# Mutating a minibinder against a bacterial PqqD family protein

The target is a PqqD family protein from bacteria.

Target sequence: MTTGTKIYEGGRGLGGAQVTVDGQPLDPRFDVRTFSPMGFEWTYEGDAPRQLALALLCDHLGDPARALALTEDFMRRVVAELDNAWMLTSEEIEAALPR

Starting minibinder: GILEIDERIKIVEELLKKYAGDFIVLLIKKDIDEDIENQSALAYYQIGKYLVVTEFQPGNEIEINIIDDNKKAKKMKELLKKVKEEYDKRVKEQ

Co-folded model of the target and the binder:
Amino acid sequence: MTTGTKIYEGGRGLGGAQVTVDGQPLDPRFDVRTFSPMGFEWTYEGDAPRQLALALLCDHLGDPARALALTEDFMRRVVAELDNAWMLTSEEIEAALPR
Amino acid sequence: GILEIDERIKIVEELLKKYAGDFIVLLIKKDIDEDIENQSALAYYQIGKYLVVTEFQPGNEIEINIIDDNKKAKKMKELLKKVKEEYDKRVKEQ
Repeated sequence: MTTGTKIYEGGRGLGGAQVTVDGQPLDPRFDVRTFSPMGFEWTYEGDAPRQLALALLCDHLGDPARALALTEDFMRRVVAELDNAWMLTSEEIEAALPR
Repeated sequence: GILEIDERIKIVEELLKKYAGDFIVLLIKKDIDEDIENQSALAYYQIGKYLVVTEFQPGNEIEINIIDDNKKAKKMKELLKKVKEEYDKRVKEQ
């Protein structure tokens, strides 16, 4: 998809948590900040959930500084509330950002 | 002081068995940094019907959480809170 809508999906398998954007592995963006070198988690508040929030926001916004500023709130409000298998659209991420 | 990651894992597993019950280790991911204060891990345990994750964060900090959809896990959450409290006491005494 190149039209501005992206699909982010997460699930847990034998090797642990896996997250994709439009079918491709989501970059954890350790270059921006490493909250958890073990990668992504969700459904609770913690460092691995912060890593997922940062990665989602970096990919959606394309602005690492803004993504960092929003990470904690997005982790608490969105990532910590995700089910074991989840899907978010770029529109849902945008709608969850502060006004 | 700050403990090496394997010692921190051992302490949590002892406390889980003592307060939360027998468990199966499903997966442990470690970041073994040469500086022990930077070491971290994610450990996944099956305790009864609950899937539990422990984040071993840099320093001696941990987070213990249930990650399945069991919203009615009040008793297990209380037992895991006890595990965290006892872990915090033990590492503070180091």

All structures and binding effects described here were predicted by computer, not measured in a laboratory.

## Gln57Leu

The binder's Gln57, on its third strand, only grazed target Asp47. With leucine there, the variant ranked lower than the starting design, the initial reference. No reliable pose emerged, but a hydrocarbon side chain may be a poor neighbor for a carboxylate.

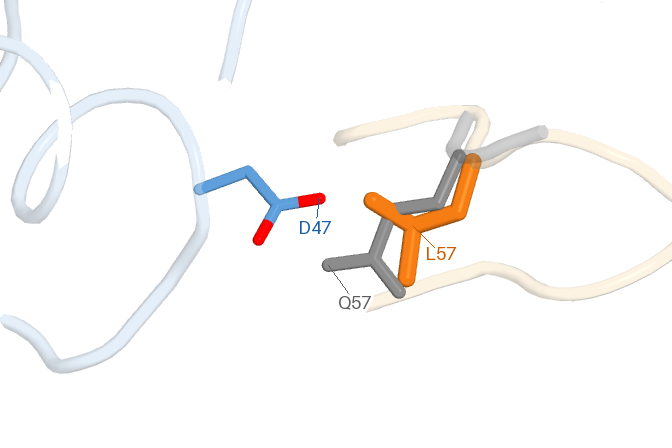
Gln57Leu near Asp47, with the old side chain in gray, the new one in orange and target residues in blue. Dashes in these pictures mark polar contacts in a single prediction; a bond that most other predictions lack is treated as absent in the text.

## Glu55Lys

Binder Glu55 hydrogen-bonded to the target's Tyr44 and to the backbone of Asp47 and Ala48. It also packed against target Tyr44, Gly46 and Asp47, despite sharing Asp47's charge. The lysine variant scored far below the reference and could not be placed with confidence. Glutamate can accept hydrogen bonds from backbone NH groups while lysine cannot, which probably outweighed any relief from repulsion.

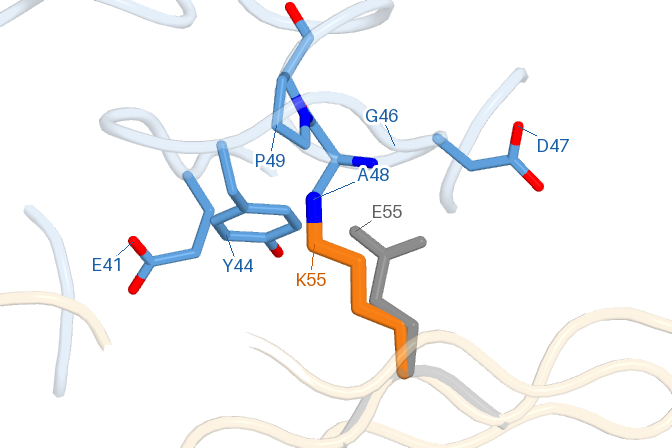
Glu55Lys overlaid on the earlier pose, with target Tyr44, Gly46, Asp47 and Ala48.

## Tyr44Arg

The binder's own Tyr44, on the second strand, lay against target Glu41 and hydrogen-bonded to it. Arginine was strongly disfavored by the calculation. The pose was uncertain, though the result suggests that an opposite charge could not replace the ring and its hydroxyl.

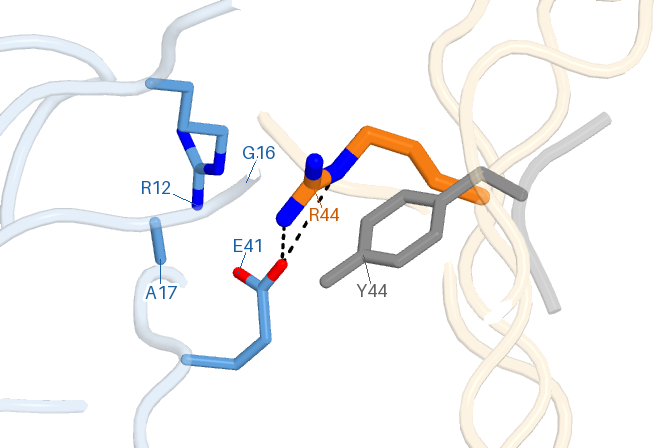
Binder Tyr44Arg beside target Arg12 and Glu41.

## Asp31Ser, Glu55Gln and Asn65Tyr

Binder Asp31 rested on target Pro37, Glu55 bonded to the target's Tyr44 and nearby backbone, and Asn65 packed on that same tyrosine. Mutating all three left predicted affinity much lower, with no dependable pose. Weaker bonding at 55 or crowding at 65 is plausible, but the effects cannot be separated.

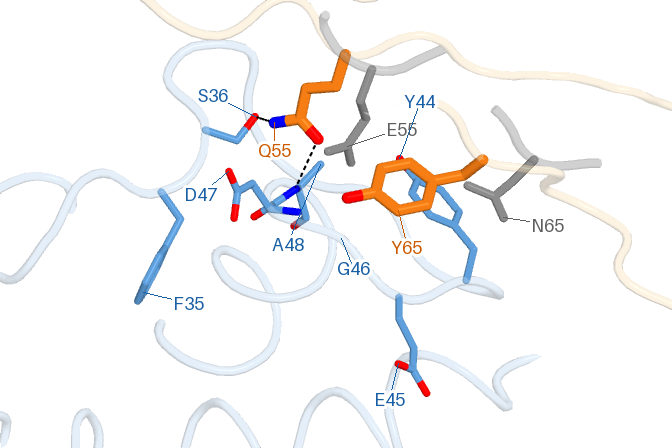
Glu55Gln and Asn65Tyr around target Tyr44, Gly46, Asp47 and Ala48.

## Ala41Leu and Ile67Gln

Binder Ala41 brushed target Met38, while Ile67, on the fourth strand, packed against the target's Arg12 and Tyr44. This pair came out behind in the prediction. The binding geometry was unresolved, so lost hydrophobic packing at 67 is only one possible cause.

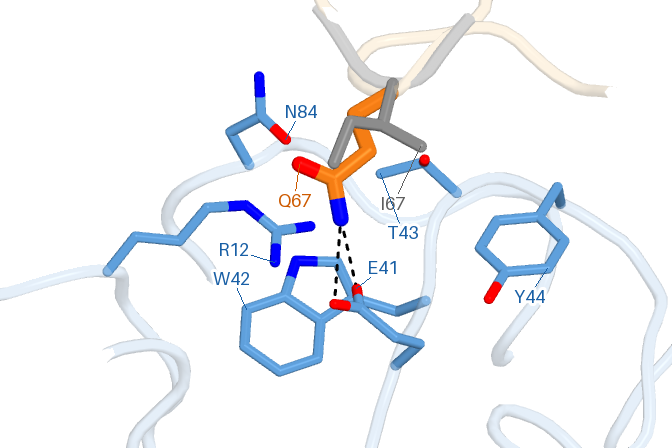
Ile67Gln among target Arg12, Thr43 and Tyr44.

## Lys30Glu, Asp68Thr and Asp69Gly

Binder Lys30 and the loop residue Asp69 had no consistent target contact, and Asp68 only skimmed target Asn84. The variant scored far above the reference and replaced it.

Glu30 now grazed target Met38, Thr68 and Gly69 made no lasting contact, and binder Ile67 gained packing on target Thr43. These small changes hardly explain the gain. Removing two carboxylates near an acidic target may have helped, but no single mutation can be credited.

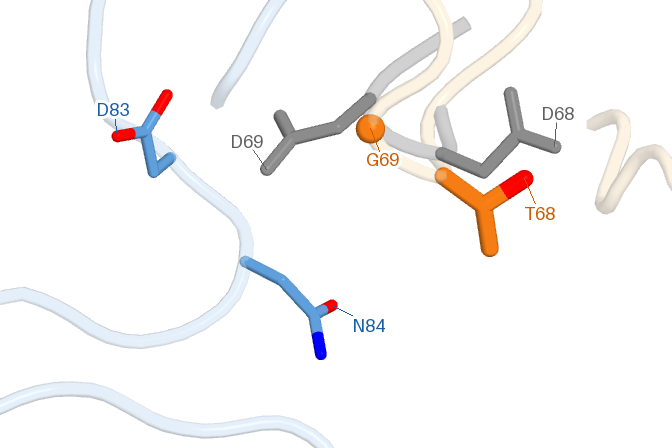
Asp68Thr and Asp69Gly near target Asp83 and Asn84.

## Asp31Asn

On the binder's first strand, Asp31 packed against target Pro37. Asparagine raised predicted affinity, and this variant became the reference. The contact was unchanged, so perhaps a neutral side chain of similar shape was easier to bury against a nonpolar ring.

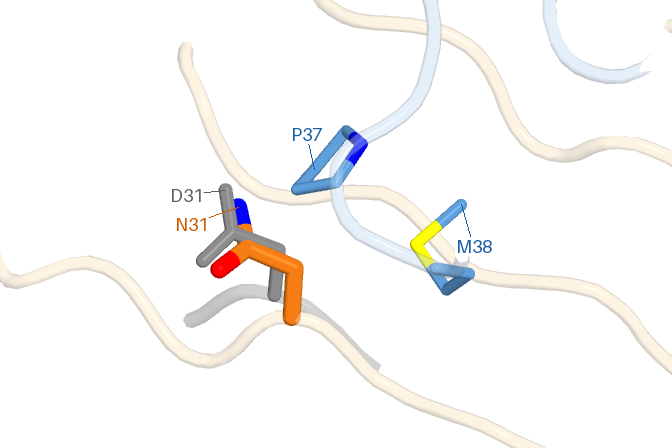
Asp31Asn beside target Pro37 and Met38.

## Gln57Glu

By now, binder Gln57 packed on target Asp47. The glutamate variant ranked far lower. It put one negative charge beside another, and binder Glu55 lost its packing on Asp47. Repulsion probably outweighed a new backbone hydrogen bond from binder Ile67 to target Arg12 and a salt bridge from binder Lys71 to target Glu81.

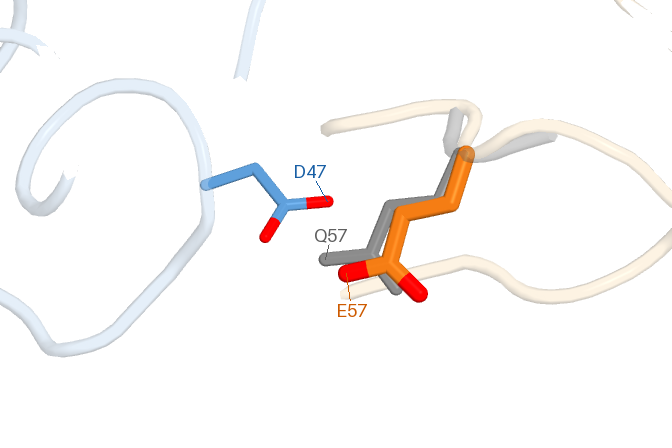
Gln57Glu next to target Asp47.

## Asn65Ala and Ile66Val

Binder Asn65 lay against the target's Tyr44, and Ile66 made slight contact with target Thr43. The smaller pair was favored by the calculation and carried forward as the reference. Both contacts persisted, and binder Glu63 now also packed on the tyrosine. Trimming position 65 may have let the strand settle around the ring, although Val66 could have contributed.

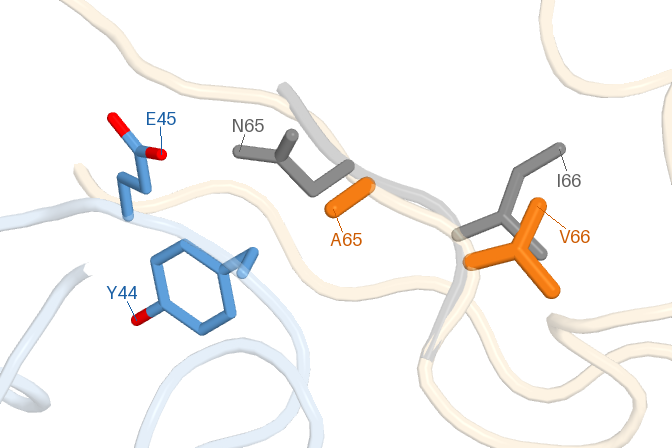
Asn65Ala and Ile66Val near target Tyr44 and Glu45.

## Leu42Gln and Glu55Arg

Binder Leu42 packed on target Met38 and Ala48, while Glu55 held its hydrogen bonds to the target's Tyr44, Asp47 and Ala48. The double mutant fell far behind in the prediction.

Gln42 only brushed target Met38 and Glu41, and Arg55 bonded to the backbone of target Met38 and Gly39 instead. The binder shifted, making some new contacts but losing the packing of its Lys29, Asn31 and Gln57. Either mutation could have dislodged it.

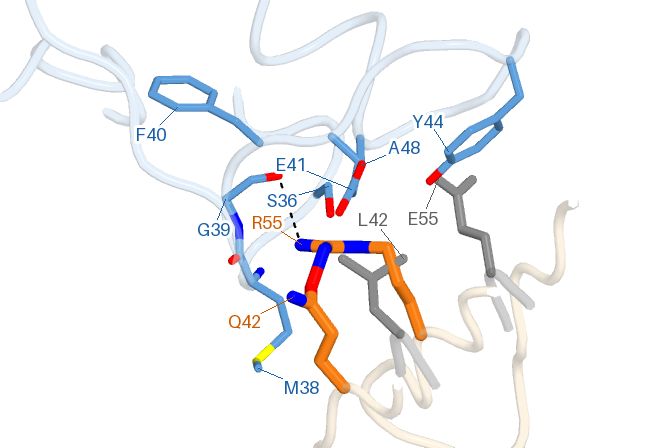
Leu42Gln and Glu55Arg with target Met38, Gly39, Glu41 and Ala48.

## Asn31Ser, Glu63Arg and Ile67Gln

Binder Asn31 sat on target Pro37, Glu63 on the target's Tyr44, and Ile67 across target Arg12, Thr43 and Tyr44. Together, these mutations scored below the reference.

Ser31 kept only glancing contacts, while Arg63 still reached the tyrosine. Gln67 formed hydrogen bonds with target Arg12, Glu41 and Asn84 but left Thr43 and Tyr44. The new bonds apparently did not repay the packing lost across the variant.

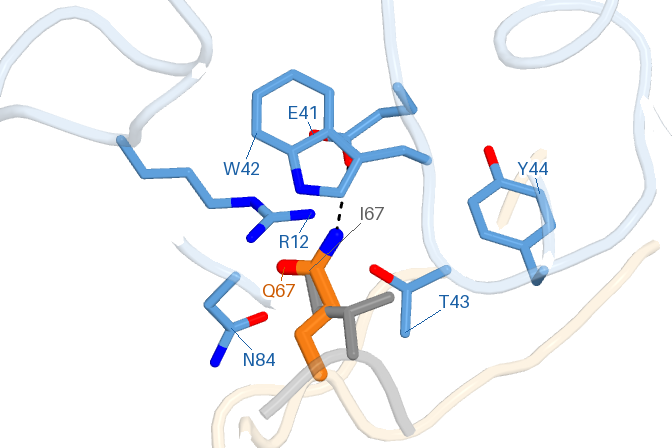
Ile67Gln with target Arg12, Glu41, Thr43, Tyr44 and Asn84.

## Glu55Tyr and Ile67Tyr

Binder Glu55 and Ile67 both touched the target's Tyr44, the former also bonding to nearby backbone and the latter reaching Arg12 and Thr43. With tyrosine at both positions, predicted affinity dropped sharply and no trustworthy pose remained. Losing the glutamate's hydrogen bonds could suffice, leaving Tyr67's effect unknown.

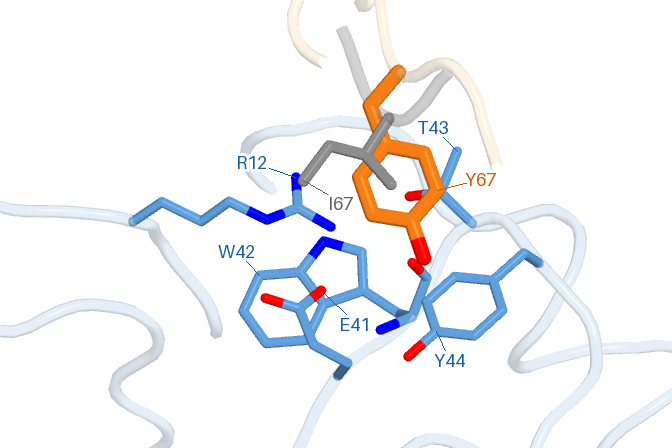
Ile67Tyr overlaid on the earlier pose, near target Arg12, Thr43 and Tyr44.

## Leu27Gln and Glu63Lys

Binder Leu27 lightly touched target Gly15 and Gly16, and Glu63 packed on the target's Tyr44. The variant ranked about level with the reference, which was retained. Gln27 had no stable contact, while Lys63 kept the packing, suggesting that a long side chain mattered more there than its charge.

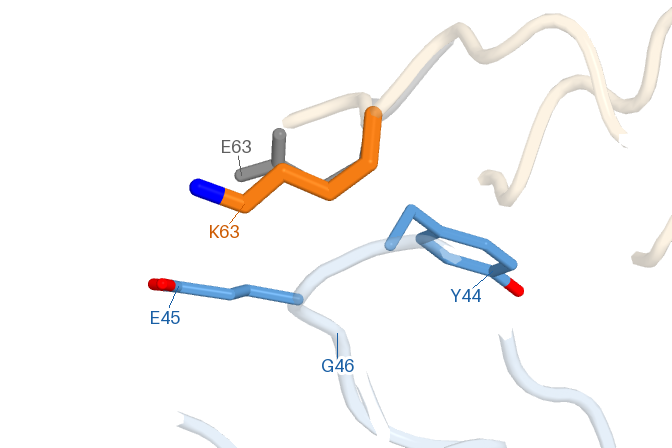
Glu63Lys beside target Tyr44, Glu45 and Gly46.

## Ala41Gly

Binder Ala41 was at the fringe of target Met38. Glycine left predicted affinity essentially unchanged and was not adopted. The faint contact survived, so the methyl group probably added little.

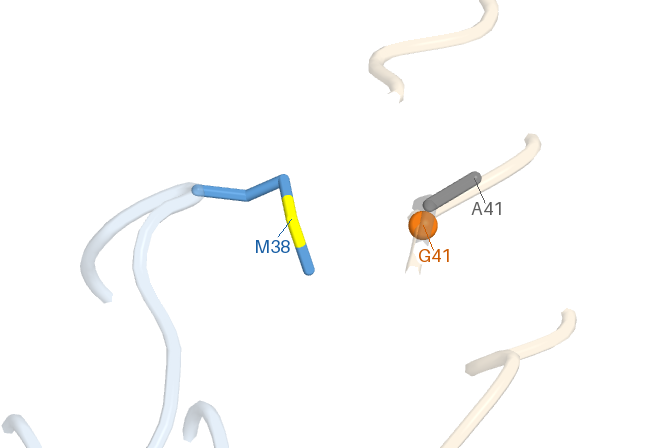
Ala41Gly near target Met38.

## Ala65Phe

Binder Ala65 packed against the target's Tyr44. Phenylalanine was heavily disfavored by the calculation. It still touched the tyrosine, but binder Val53 and Glu63 no longer did, and binder Leu42 lost target Ala48. The large ring probably wedged the surfaces apart.

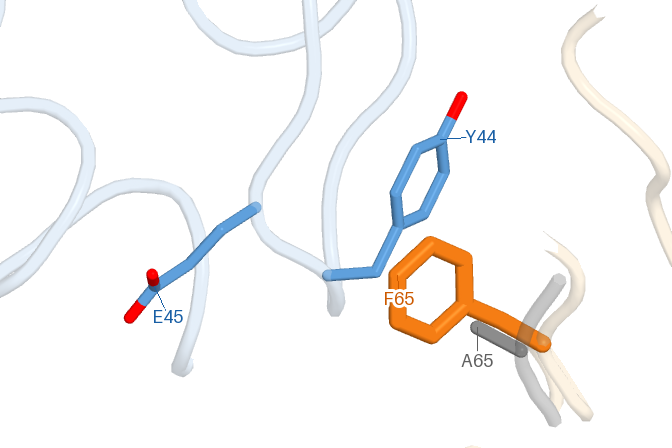
Ala65Phe against target Tyr44, with Glu45 nearby.

## Lys29Gln, Ser40Pro and Gln57Val

Binder Lys29 and Ser40 both packed on target Met38, and Gln57 on target Asp47. This combination ranked far lower. Pro40 touched target Pro37 as well as Met38, but Gln29 and Val57 barely reached their partners. The shorter side chains may have loosened the fit, and proline may have distorted the second strand.

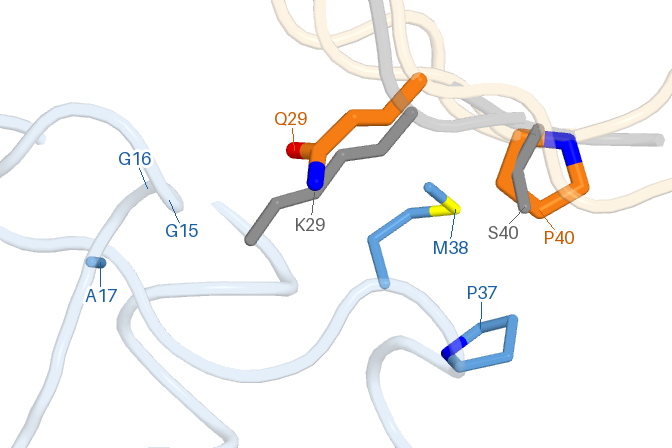
Ser40Pro and Lys29Gln near target Pro37 and Met38.

## Tyr44Arg in the updated reference

The binder's Tyr44 still packed on target Glu41 and hydrogen-bonded to it. In this background, arginine scored below the reference. It formed a salt bridge with Glu41 but also pressed against the positively charged target Arg12. Binder Leu42 traded target Ala48 for Glu41, and binder Glu63 lost the target's Tyr44. Repulsion and disturbed packing likely cost more than the salt bridge returned.

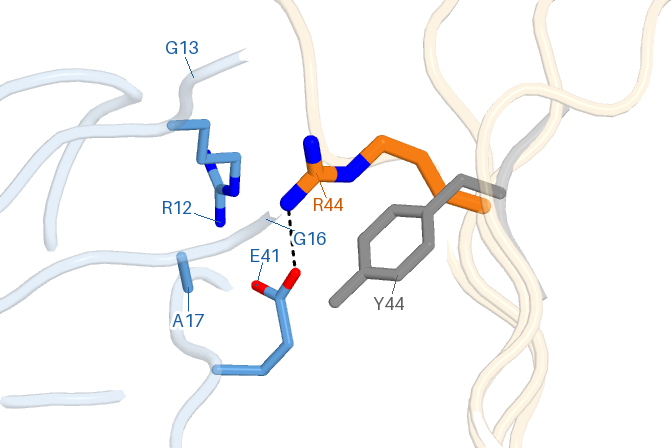
Binder Tyr44Arg with target Arg12, Gly16, Ala17 and Glu41.

## What the predictions favor for this target

The best design combined Lys30Glu, Asp31Asn, Asn65Ala, Ile66Val, Asp68Thr and Asp69Gly. It ranked far above the start, with a confidently predicted interface in which binder Thr68 also hydrogen-bonded to target Asn84.

Final minibinder: GILEIDERIKIVEELLKKYAGDFIVLLIKENIDEDIENQSALAYYQIGKYLVVTEFQPGNEIEIAVITGNKKAKKMKELLKKVKEEYDKRVKEQ

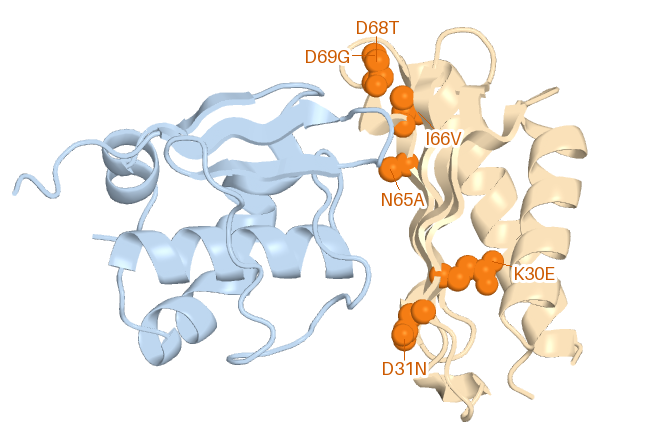
The final complex, with the target in pale blue, the binder in pale orange and side chains that differ from the start as orange spheres.

The predictions favor close packing around the target's Tyr44, supplied by binder Val53, Glu55, Glu63, a small residue at 65 and hydrophobic Ile67. Glutamate at 55 appears central, bonding to both that tyrosine and the backbone of target Asp47 and Ala48. Every variant that replaced it fell far behind, though only lysine was tested alone.

Elsewhere, the calculations prefer neutral, polar side chains: binder Tyr44 against target Glu41, Gln57 against Asp47 and Asn31 against Pro37. Binder Lys29, Ser40 and Leu42 cover target Met38, although none was tested separately. Binder positions 27 and 63 seem tolerant, and 41 accepts alanine or glycine.

The changes to avoid, by these predictions, are a bulky ring at binder position 65, a negative charge or leucine at 57, and arginine at 44 or lysine at 55, however inviting the nearby target acids look.